# Design review: a minibinder against a Nephila pilipes SOCS box protein

The target was a SOCS box domain-containing protein from the spider Nephila pilipes, possibly a single domain of it.

Target sequence: MDSDALSKPYREGLVTKERFYLHIQFFRIYFYCRFSSARISMQLIWRAIPDAFITLRELTEAYGSMMSTQELRSLTEFFSDAMGEETIISQPRTLKHLSRVRVRCVMEGNGTLSPETLNKLFVPRDIRSYLRLLE

The site was largely helical. Its middle presented the target's Phe20, Tyr21, Ile24, Phe27, Phe31 and Tyr32, with Arg28 among them. The target's N-terminal segment and its Met66, Met67 and Glu71 bordered this surface.

The starting binder, with 73 residues and three helices: MSSLKGKNKLTKKNKERVKASAKYFKKFRKENKKDGKFSDKELKFNQAAPINYLSLLFDVSLDEVEKEFKKYL

Co-folded model of the target and the binder:
């Protein structure tokens, strides 16, 4: 399979550019799992973005001609395990989570998104920890 | 035979990032020979993913990124 084959679902309009970007980012993380803390990297990404979780159904529809059902299941199980939310993968992201993403987005825009700045926020400790993506 | 289009050429800085990505894949492939966890098909998929990612990120054609990436395999 060449690199052009992987982009076929995006080129054919089966997935948006943003969703394809997310797919290939996570494919790279999955394949790196033996070299680094790929699980932690994936967890942190999921905690930082508002996007709906990646499902087995969407991967099968997009990449089923390129990957076996077993390979796709393994990918999906890895994604779910990193988040610990396999039973709600098809549900919208929680309001608490979306609020975190929004707060961090505003802070990033102001140039104030850093561990030091987050530790100075006048909020309870568990909220500071959550905003730092530690939960 | 359509490929991802891009408006830009690879800058010197972005060529360094393509090189770094290719070296990580090369290391991954070498480690895979030790334990055989991934098939040849899966390794080719793993090669294609970073090339597509960098093409989109830099807004550079897939062909140009792939050509640069392969220099370091």
């Amino acid at each position: 399979m060449d690199s052009d084959a992987l982009s076929k679902p995006y080129r054919e309009g089966l997935v948006t550019k943003e969703r394809f970007y997310l797919h290939i980012q996570f494919f790279r993380i999955y394949f790196y799992c033996r070299f680094s803390s790929a699980r932690i990297s994936m967890q942190l990404i999921w905690r930082a973005i508002p996007d709906a979780f990646i499902t087995l159904r969407e991967l099968t529809e997009a990449y089923g001609s390129m990957m076996s059902t077993q390979e796709l299941r393994s990918l999906t199980e890895f994604f779910s395990d990193a988040m610990g939310e396999e039973t709600i993968i098809s549900q919208p992201r929680t309001l608490k989570h979306l609020s975190r993403v929004r707060v961090r987005c505003v802070m990033e825009g102001n140039g104030t998104l850093s561990p030091e700045t987050l530790n100075k926020l006048f909020v309870p400790r568990d909220i500071r920890s959550y905003l730092r993506l530690l939960e | 035979m359509s490929s991802l289009k891009g408006k830009n050429k690879l800058t010197k800085k972005n060529k360094e990032r393509v090189k770094a990505s290719a070296k990580y894949f090369k290391k991954f492939r070498k480690e895979n020979k030790k334990d055989g966890k991934f098939s040849d098909k899966e390794l080719k998929f793993n090669q294609a993913a970073p090339i597509n990612y960098l093409s989109l990120l830099f807004d550079v054609s897939l062909d140009e990124v792939e050509k640069e990436f392969k220099k370091y395999l």

All structures and binding effects here were computed, not measured. Changes always refer to binder residues, and each design was built on and compared with the best design so far.

## 1. Leu57Ile

Leu57Ile was predicted to be tolerated, without a gain, and was not kept. On binder helix 2, leucine had grazed target Tyr21, whereas isoleucine packed against it. Closer hydrophobic contact here apparently added little.

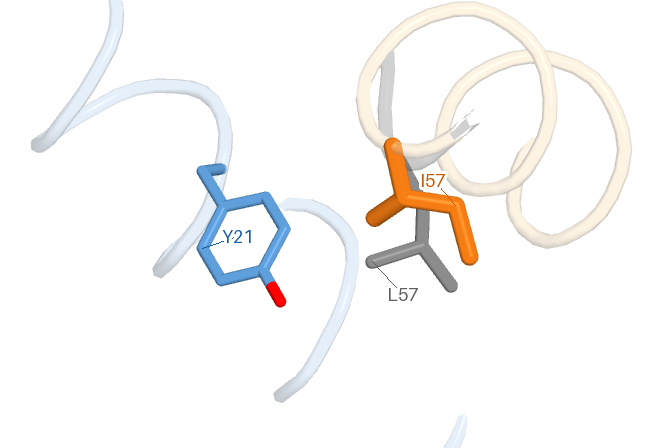
Leu57Ile beside target Tyr21, with the old side chain in gray, the new one in orange and target residues in blue. Only one of the repeated predictions is pictured each time, with dashes for its possible hydrogen bonds; some don't hold up in repeat predictions, and the text doesn't count them.

## 2. Tyr24Arg and Glu42Met

With Tyr24Arg and Glu42Met the design ranked better, and both were kept. Glu42, on helix 2, had rested on target Phe31 close to the like-charged Glu71. Methionine packed against both and reached target Met67, plausibly replacing repulsion with nonpolar contact. On helix 1, Arg24 engaged target Tyr32 more than tyrosine had, although it approached the positive target Arg28. Neither change was tested alone.

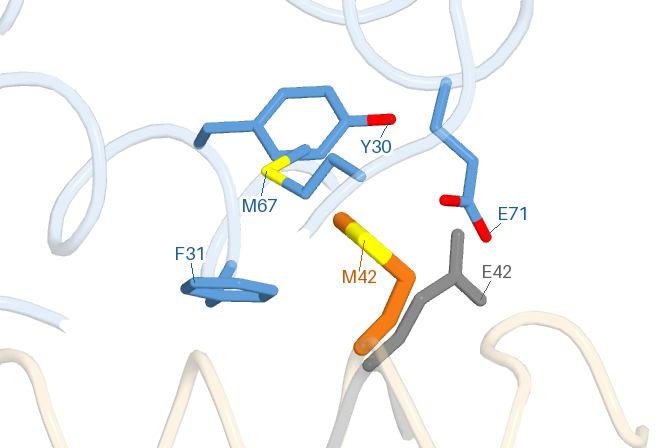
Glu42Met among target Tyr30, Phe31, Met67 and Glu71.

## 3. Phe28Trp and Phe45Tyr

Phe28Trp with Phe45Tyr ranked far worse and was discarded. Binder Phe28 had lain against target Phe31, Tyr32 and Arg34, and binder Phe45 among target Leu6, Phe27, Phe31 and Met67. The variant could not be placed reliably. A hydroxyl in that greasy patch, or the bulkier indole on helix 1, may have been responsible.

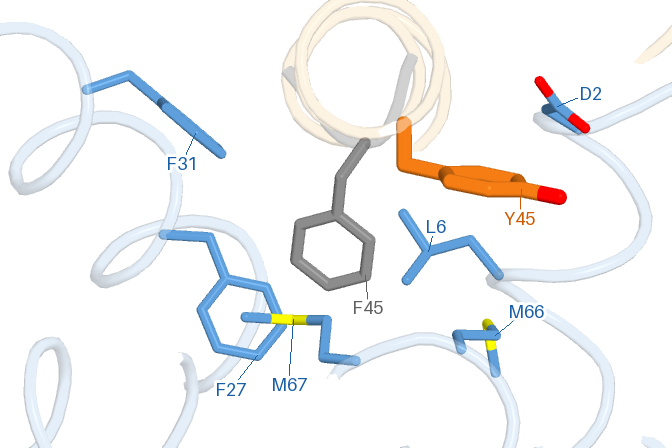
Phe45Tyr laid onto the earlier pose, with target Leu6, Phe27, Phe31 and Met67.

## 4. Asn14Glu

Asn14Glu left the ranking about the same and was not adopted. Neither side chain at this helix 1 position made lasting contact with the target, so the new charge had no evident partner there.

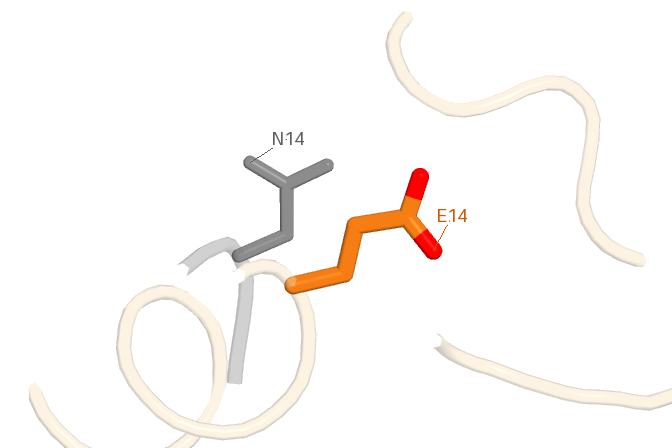
Asn14Glu, with no target residue near enough to be drawn.

## 5. Met42Gln, Phe45Val and Asn52Asp

Together, Met42Gln, Phe45Val and Asn52Asp were predicted to be severely damaging and were dropped. No dependable binding mode emerged. The first two reduced the hydrophobic surface that helix 2 offered target Phe31 and Met67. The third put a charge where asparagine had touched target Leu6 and Phe20 and hydrogen-bonded to the target's Ser3 backbone. Any of them could have contributed.

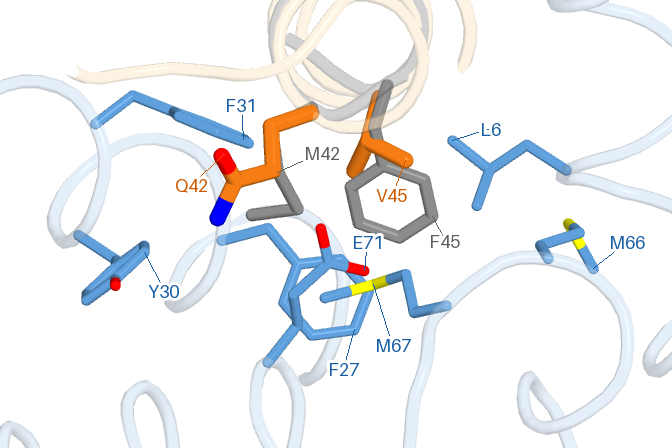
Phe45Val and Met42Gln overlaid on the earlier pose, with target Leu6, Phe27, Phe31, Met67 and Glu71.

## 6. Leu4Thr, Lys37Ser and Leu56Phe

The design with Leu4Thr, Lys37Ser and Leu56Phe ranked worse and was set aside. In the binder's N-terminal loop, threonine lost leucine's packing against target Ser7 and Tyr10. Loop position 37 remained marginal. Phe56, on helix 2, kept target Phe20 and Tyr21 and added Tyr10 and Ile24, while binder Glu66 lost its hydrogen bond to target Ser3.

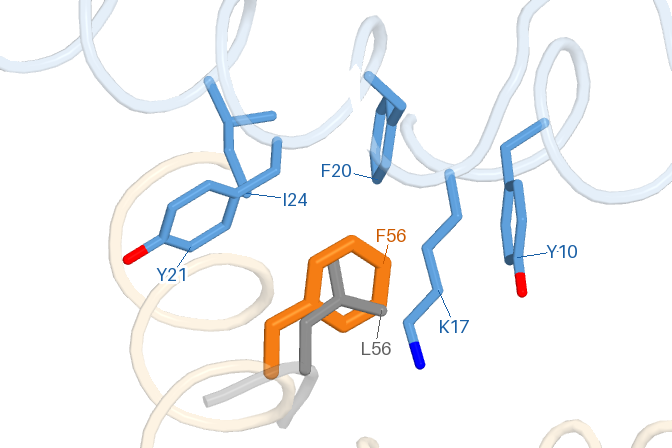
Leu56Phe with target Tyr10, Lys17, Phe20, Tyr21 and Ile24.

## 7. Leu4Tyr, Ser39Ala and Lys44Ile

Leu4Tyr, Ser39Ala and Lys44Ile ranked far worse as a set and were not kept. The binder's placement became uncertain. Tyrosine may have fitted poorly against target Ser7 and Tyr10, and alanine lacked the hydroxyl of loop residue Ser39, which had hydrogen-bonded to target Glu71. Binder Lys44 had made no persistent contact.

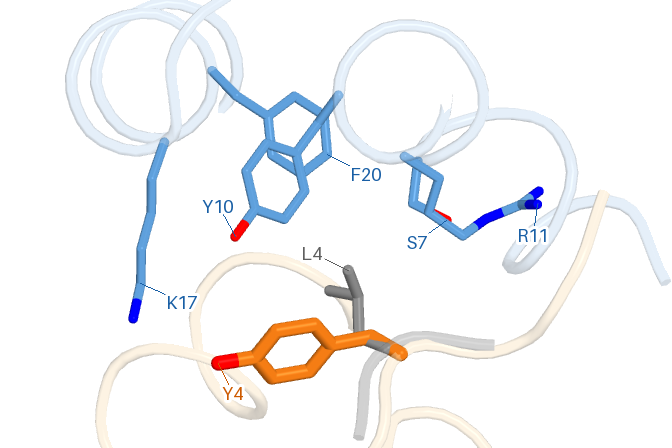
Leu4Tyr laid onto the earlier pose, near target Ser7, Tyr10 and Phe20.

## 8. Leu4Glu and Leu56Phe

Pairing Leu4Glu with Leu56Phe was predicted to be damaging, and neither was retained. Glutamate gave up the contacts with target Ser7 and Tyr10, and Phe56 again extended to target Tyr10 and Ile24. New packing elsewhere, on target Met66 and Tyr32, did not compensate. As in design 6, losing Leu4 could not be separated from enlarging Leu56.

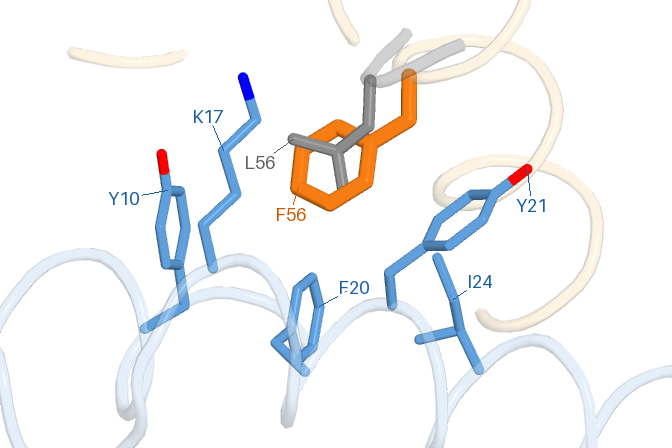
Leu56Phe amid target Tyr10, Lys17, Phe20, Tyr21 and Ile24.

## 9. Ser21Glu

Ser21Glu ranked better and was carried forward. Serine had made no stable contact from helix 1, whereas the longer, negative glutamate formed a salt bridge with target Arg28. That pairing probably explained the gain, which came although binder Lys41 left target Met66 and binder Glu66 lost its bond to target Ser3.

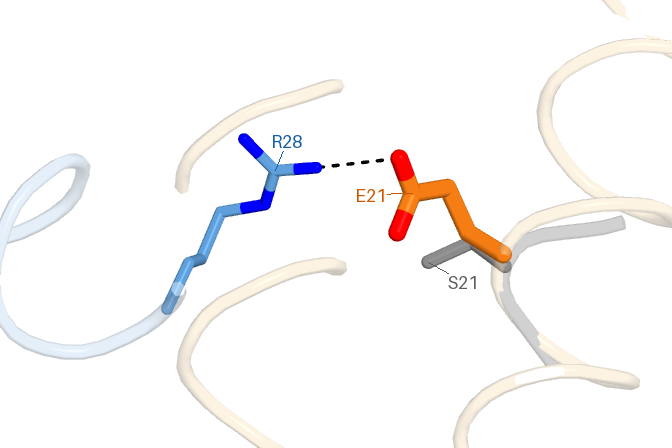
Ser21Glu beside target Arg28.

## 10. Phe28Trp and Phe38Leu

Phe28Trp and Phe38Leu gave a design that ranked worse and went no further. Trp28 traded packing on target Phe31 for a hydrogen bond to its backbone and contact with target Tyr32. In the loop, Leu38 lost phenylalanine's contact with target Tyr30, and binder Met42 came away from target Phe31 and Glu71. Thinner coverage of this aromatic patch was a likely cause.

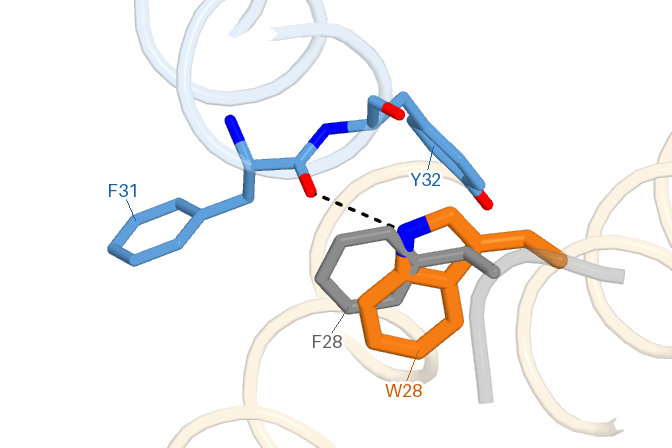
Phe28Trp next to target Phe31 and Tyr32.

## 11. Asn52Ser

On its own, Asn52Ser was predicted to be highly damaging, so asparagine stayed. No reliable complex was obtained. Asn52 had hydrogen-bonded to the backbone of target Ser3 while packing against target Leu6 and Phe20. Serine, although also polar, was presumably too short to combine those roles.

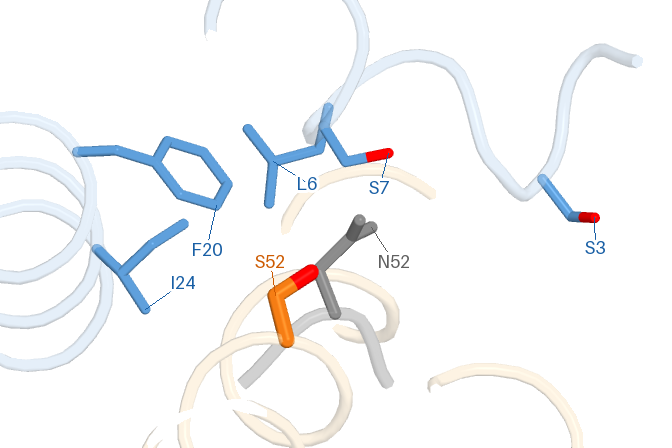
Asn52Ser with target Ser3, Leu6, Ser7, Phe20 and Ile24.

## 12. Leu57Thr and Leu62Phe

Leu57Thr with Leu62Phe was predicted to be advantageous and became the best design so far. Threonine turned a glancing contact with target Tyr21 into a hydrogen bond, which isoleucine could not offer. On helix 3, Phe62 touched target Ser3 and Asp4, as leucine had. The binder's N-terminal loop also engaged target Asp4. Binder Asn52 lost its Leu6 contact and Ser3 bond on the target, so that particular bond appeared dispensable.

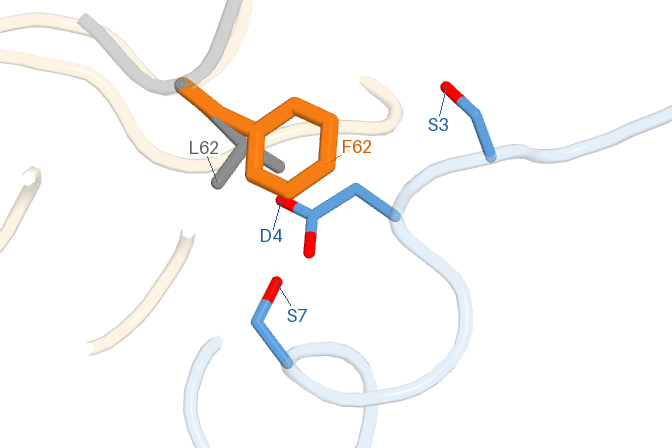
Leu62Phe near target Ser3, Asp4 and Ser7.

## 13. Asp35Asn and Met42Glu

Combining Asp35Asn and Met42Glu ranked far worse, and both were dropped. The binder found no convincing position. Asparagine removed the charge behind a salt bridge from helix 1 to target Arg34, and glutamate restored a negative charge near target Glu71. The starting design had accommodated Glu42, so that repulsion may not have been the whole cause.

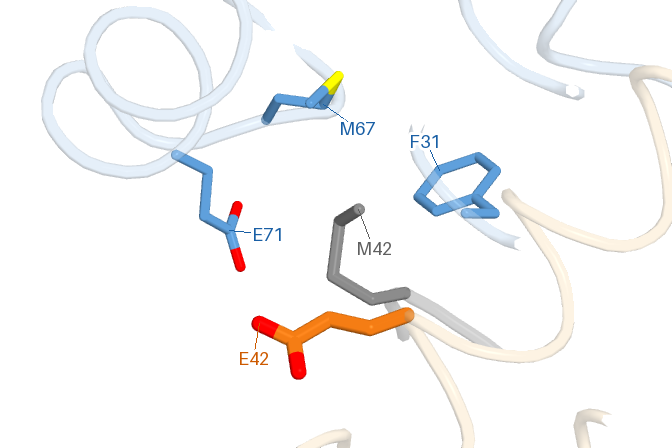
Met42Glu overlaid on the earlier pose, with target Phe31, Met67 and Glu71.

## 14. Leu4Asp, Ala49Tyr and Tyr53Gln

Leu4Asp, Ala49Tyr and Tyr53Gln were jointly predicted to be very damaging and were discarded. With the complex unresolved, only the earlier contacts offered clues. On helix 2, Tyr53 had spread across target Tyr21, Ile24, Gln25 and Arg28, a surface glutamine would probably cover less well. Tyrosine may have overfilled position 49, near target Leu6, Ile24 and Arg28, while Asp4 lacked leucine's hydrophobic surface.

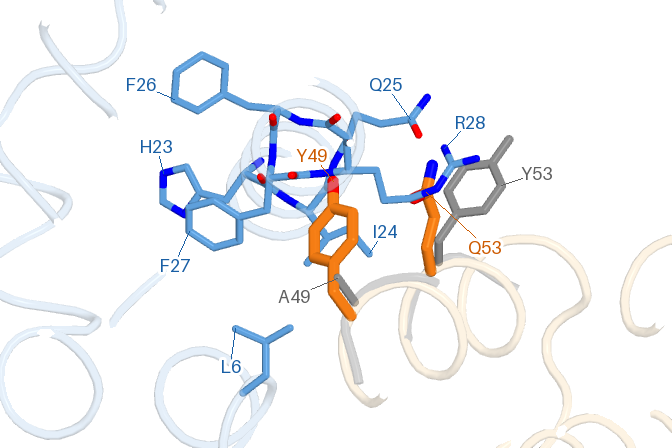
Ala49Tyr and Tyr53Gln laid onto the earlier pose, with target Leu6, Ile24, Gln25, Phe27 and Arg28.

## 15. Leu4Phe and Phe25Lys

The design carrying Leu4Phe and Phe25Lys ranked far worse and was abandoned. It had no trustworthy fit to the target. A rigid ring may not have suited leucine's place by target Ser7 and Tyr10. Binder Phe25 had only brushed target Tyr32, so lysine might instead have disturbed the packing of helix 1 within the binder.

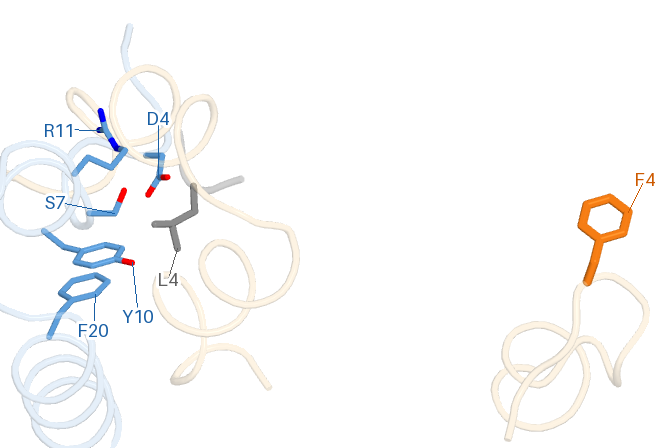
Leu4Phe overlaid on the earlier pose, near target Asp4, Ser7, Tyr10 and Phe20.

## 16. Arg17Asp and Thr57Asp

Arg17Asp plus Thr57Asp ranked far worse and was not carried forward. The modelled arrangement was unreliable. Aspartate placed a charge where neutral threonine had hydrogen-bonded to target Tyr21, possibly at a cost in shedding water. Arg17, on binder helix 1, had no regular target partner, so the contacts did not explain any share it had.

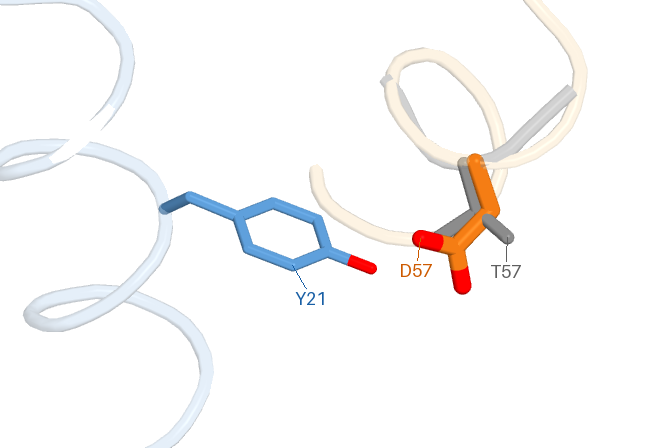
Thr57Asp laid onto the earlier pose, beside target Tyr21.

## 17. Phe28Met, Phe45Ile and Ala49Val

Phe28Met, Phe45Ile and Ala49Val ranked better together, and all were kept. Met28 retained target Tyr32 but released Phe31. Ile45 stayed on target Leu6, Met66 and Met67 while leaving Phe27 and Phe31. Val49 took up both of those rings and target Arg28, where alanine had made little contact. Redistributing bulk along helix 2 may have improved the fit, though no change was isolated.

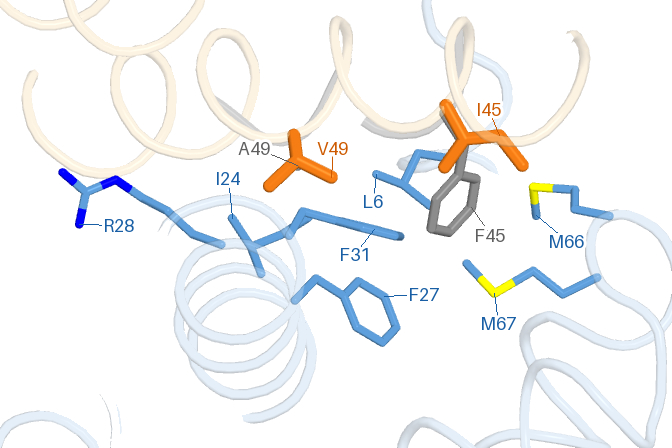
Phe45Ile and Ala49Val among target Leu6, Phe27, Arg28, Phe31 and Met67.

## 18. Phe38Trp and Pro50Thr

Phe38Trp and Pro50Thr were predicted to be advantageous as a pair and were adopted. Tryptophan offered a broader ring to the same target residues, Tyr30 and Phe31. Thr50 touched target Tyr32 more lightly than proline had, but may have relaxed helix 2. Binder Lys41 gained a salt bridge with target Glu71 and binder Ile45 reached target Phe31, while the N-terminal loop released target Asp4. The credit could not be divided.

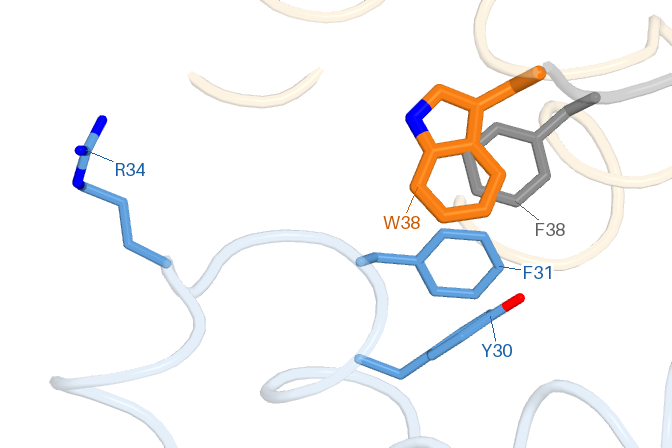
Phe38Trp with target Tyr30, Phe31 and Arg34.

## 19. Val18Ile and Phe62Leu

Val18Ile with Phe62Leu ranked about the same and was not kept. Position 18, on helix 1, stayed out of the interface. Leu62 touched target Ser3 as well as Asp4, and binder Asn52 switched its hydrogen bond from target Asp4 to the Ser3 backbone. This tolerated reversal hinted that Thr57 had mattered more than Phe62 in design 12.

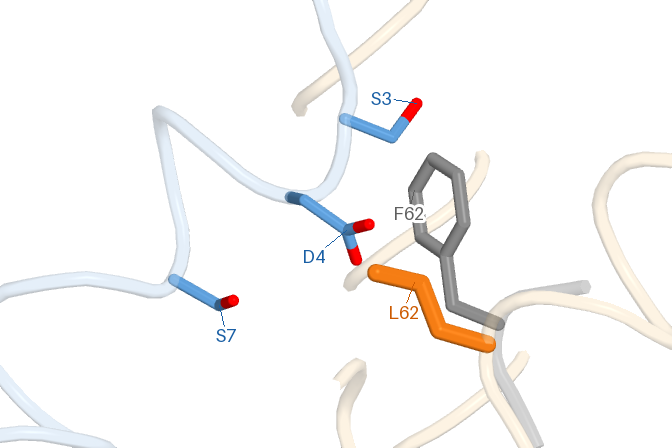
Phe62Leu near target Ser3, Asp4 and Ser7.

## The best design and what the target favored

Design 18 was the best overall, ranking far better than the start, with a confidently predicted interface. It carried Ser21Glu, Tyr24Arg, Phe28Met, Phe38Trp, Glu42Met, Phe45Ile, Ala49Val, Pro50Thr, Leu57Thr and Leu62Phe.

Final sequence: MSSLKGKNKLTKKNKERVKAEAKRFKKMRKENKKDGKWSDKMLKINQAVTINYLSLTFDVSFDEVEKEFKKYL

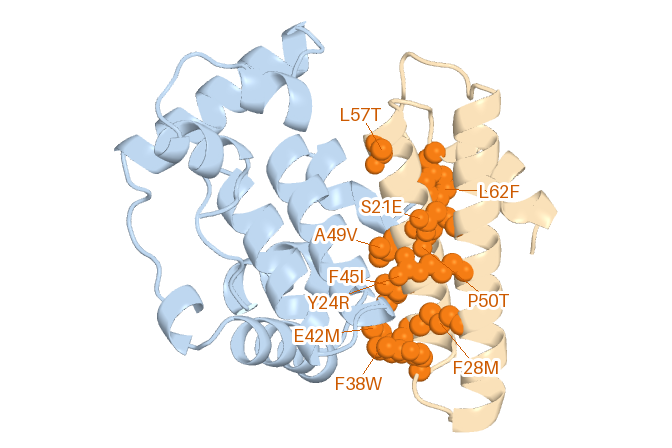
The final complex, with the target in pale blue, the binder in pale orange and side chains that differ from the start as orange spheres.

The predictions favored a largely hydrophobic face on binder helix 2. Aliphatic Met42, Ile45 and Val49 covered the target's Leu6, Phe27, Phe31 and Met67, while binder Tyr53 and Leu56 lay around target Tyr21. Flanking them, the binder's aromatic Trp38 met target Tyr30, its flexible Met28 met target Tyr32, and its Leu4 met target Ser7 and Tyr10.

Among the binder's polar positions, single changes supported glutamate at 21, opposite target Arg28, and asparagine at 52. A neutral hydroxyl at 57, facing target Tyr21, had less direct support. Positions 14, 18 and 62 tolerated the alternatives tried.

The predictions argued most directly against shortening Asn52 to serine. On evidence from combined changes only, they also disfavored replacing Leu4 or Tyr53, and placing tryptophan at 28, leucine at 38, glutamate or glutamine at 42, tyrosine at 45 or 49, phenylalanine at 56 or aspartate at 57.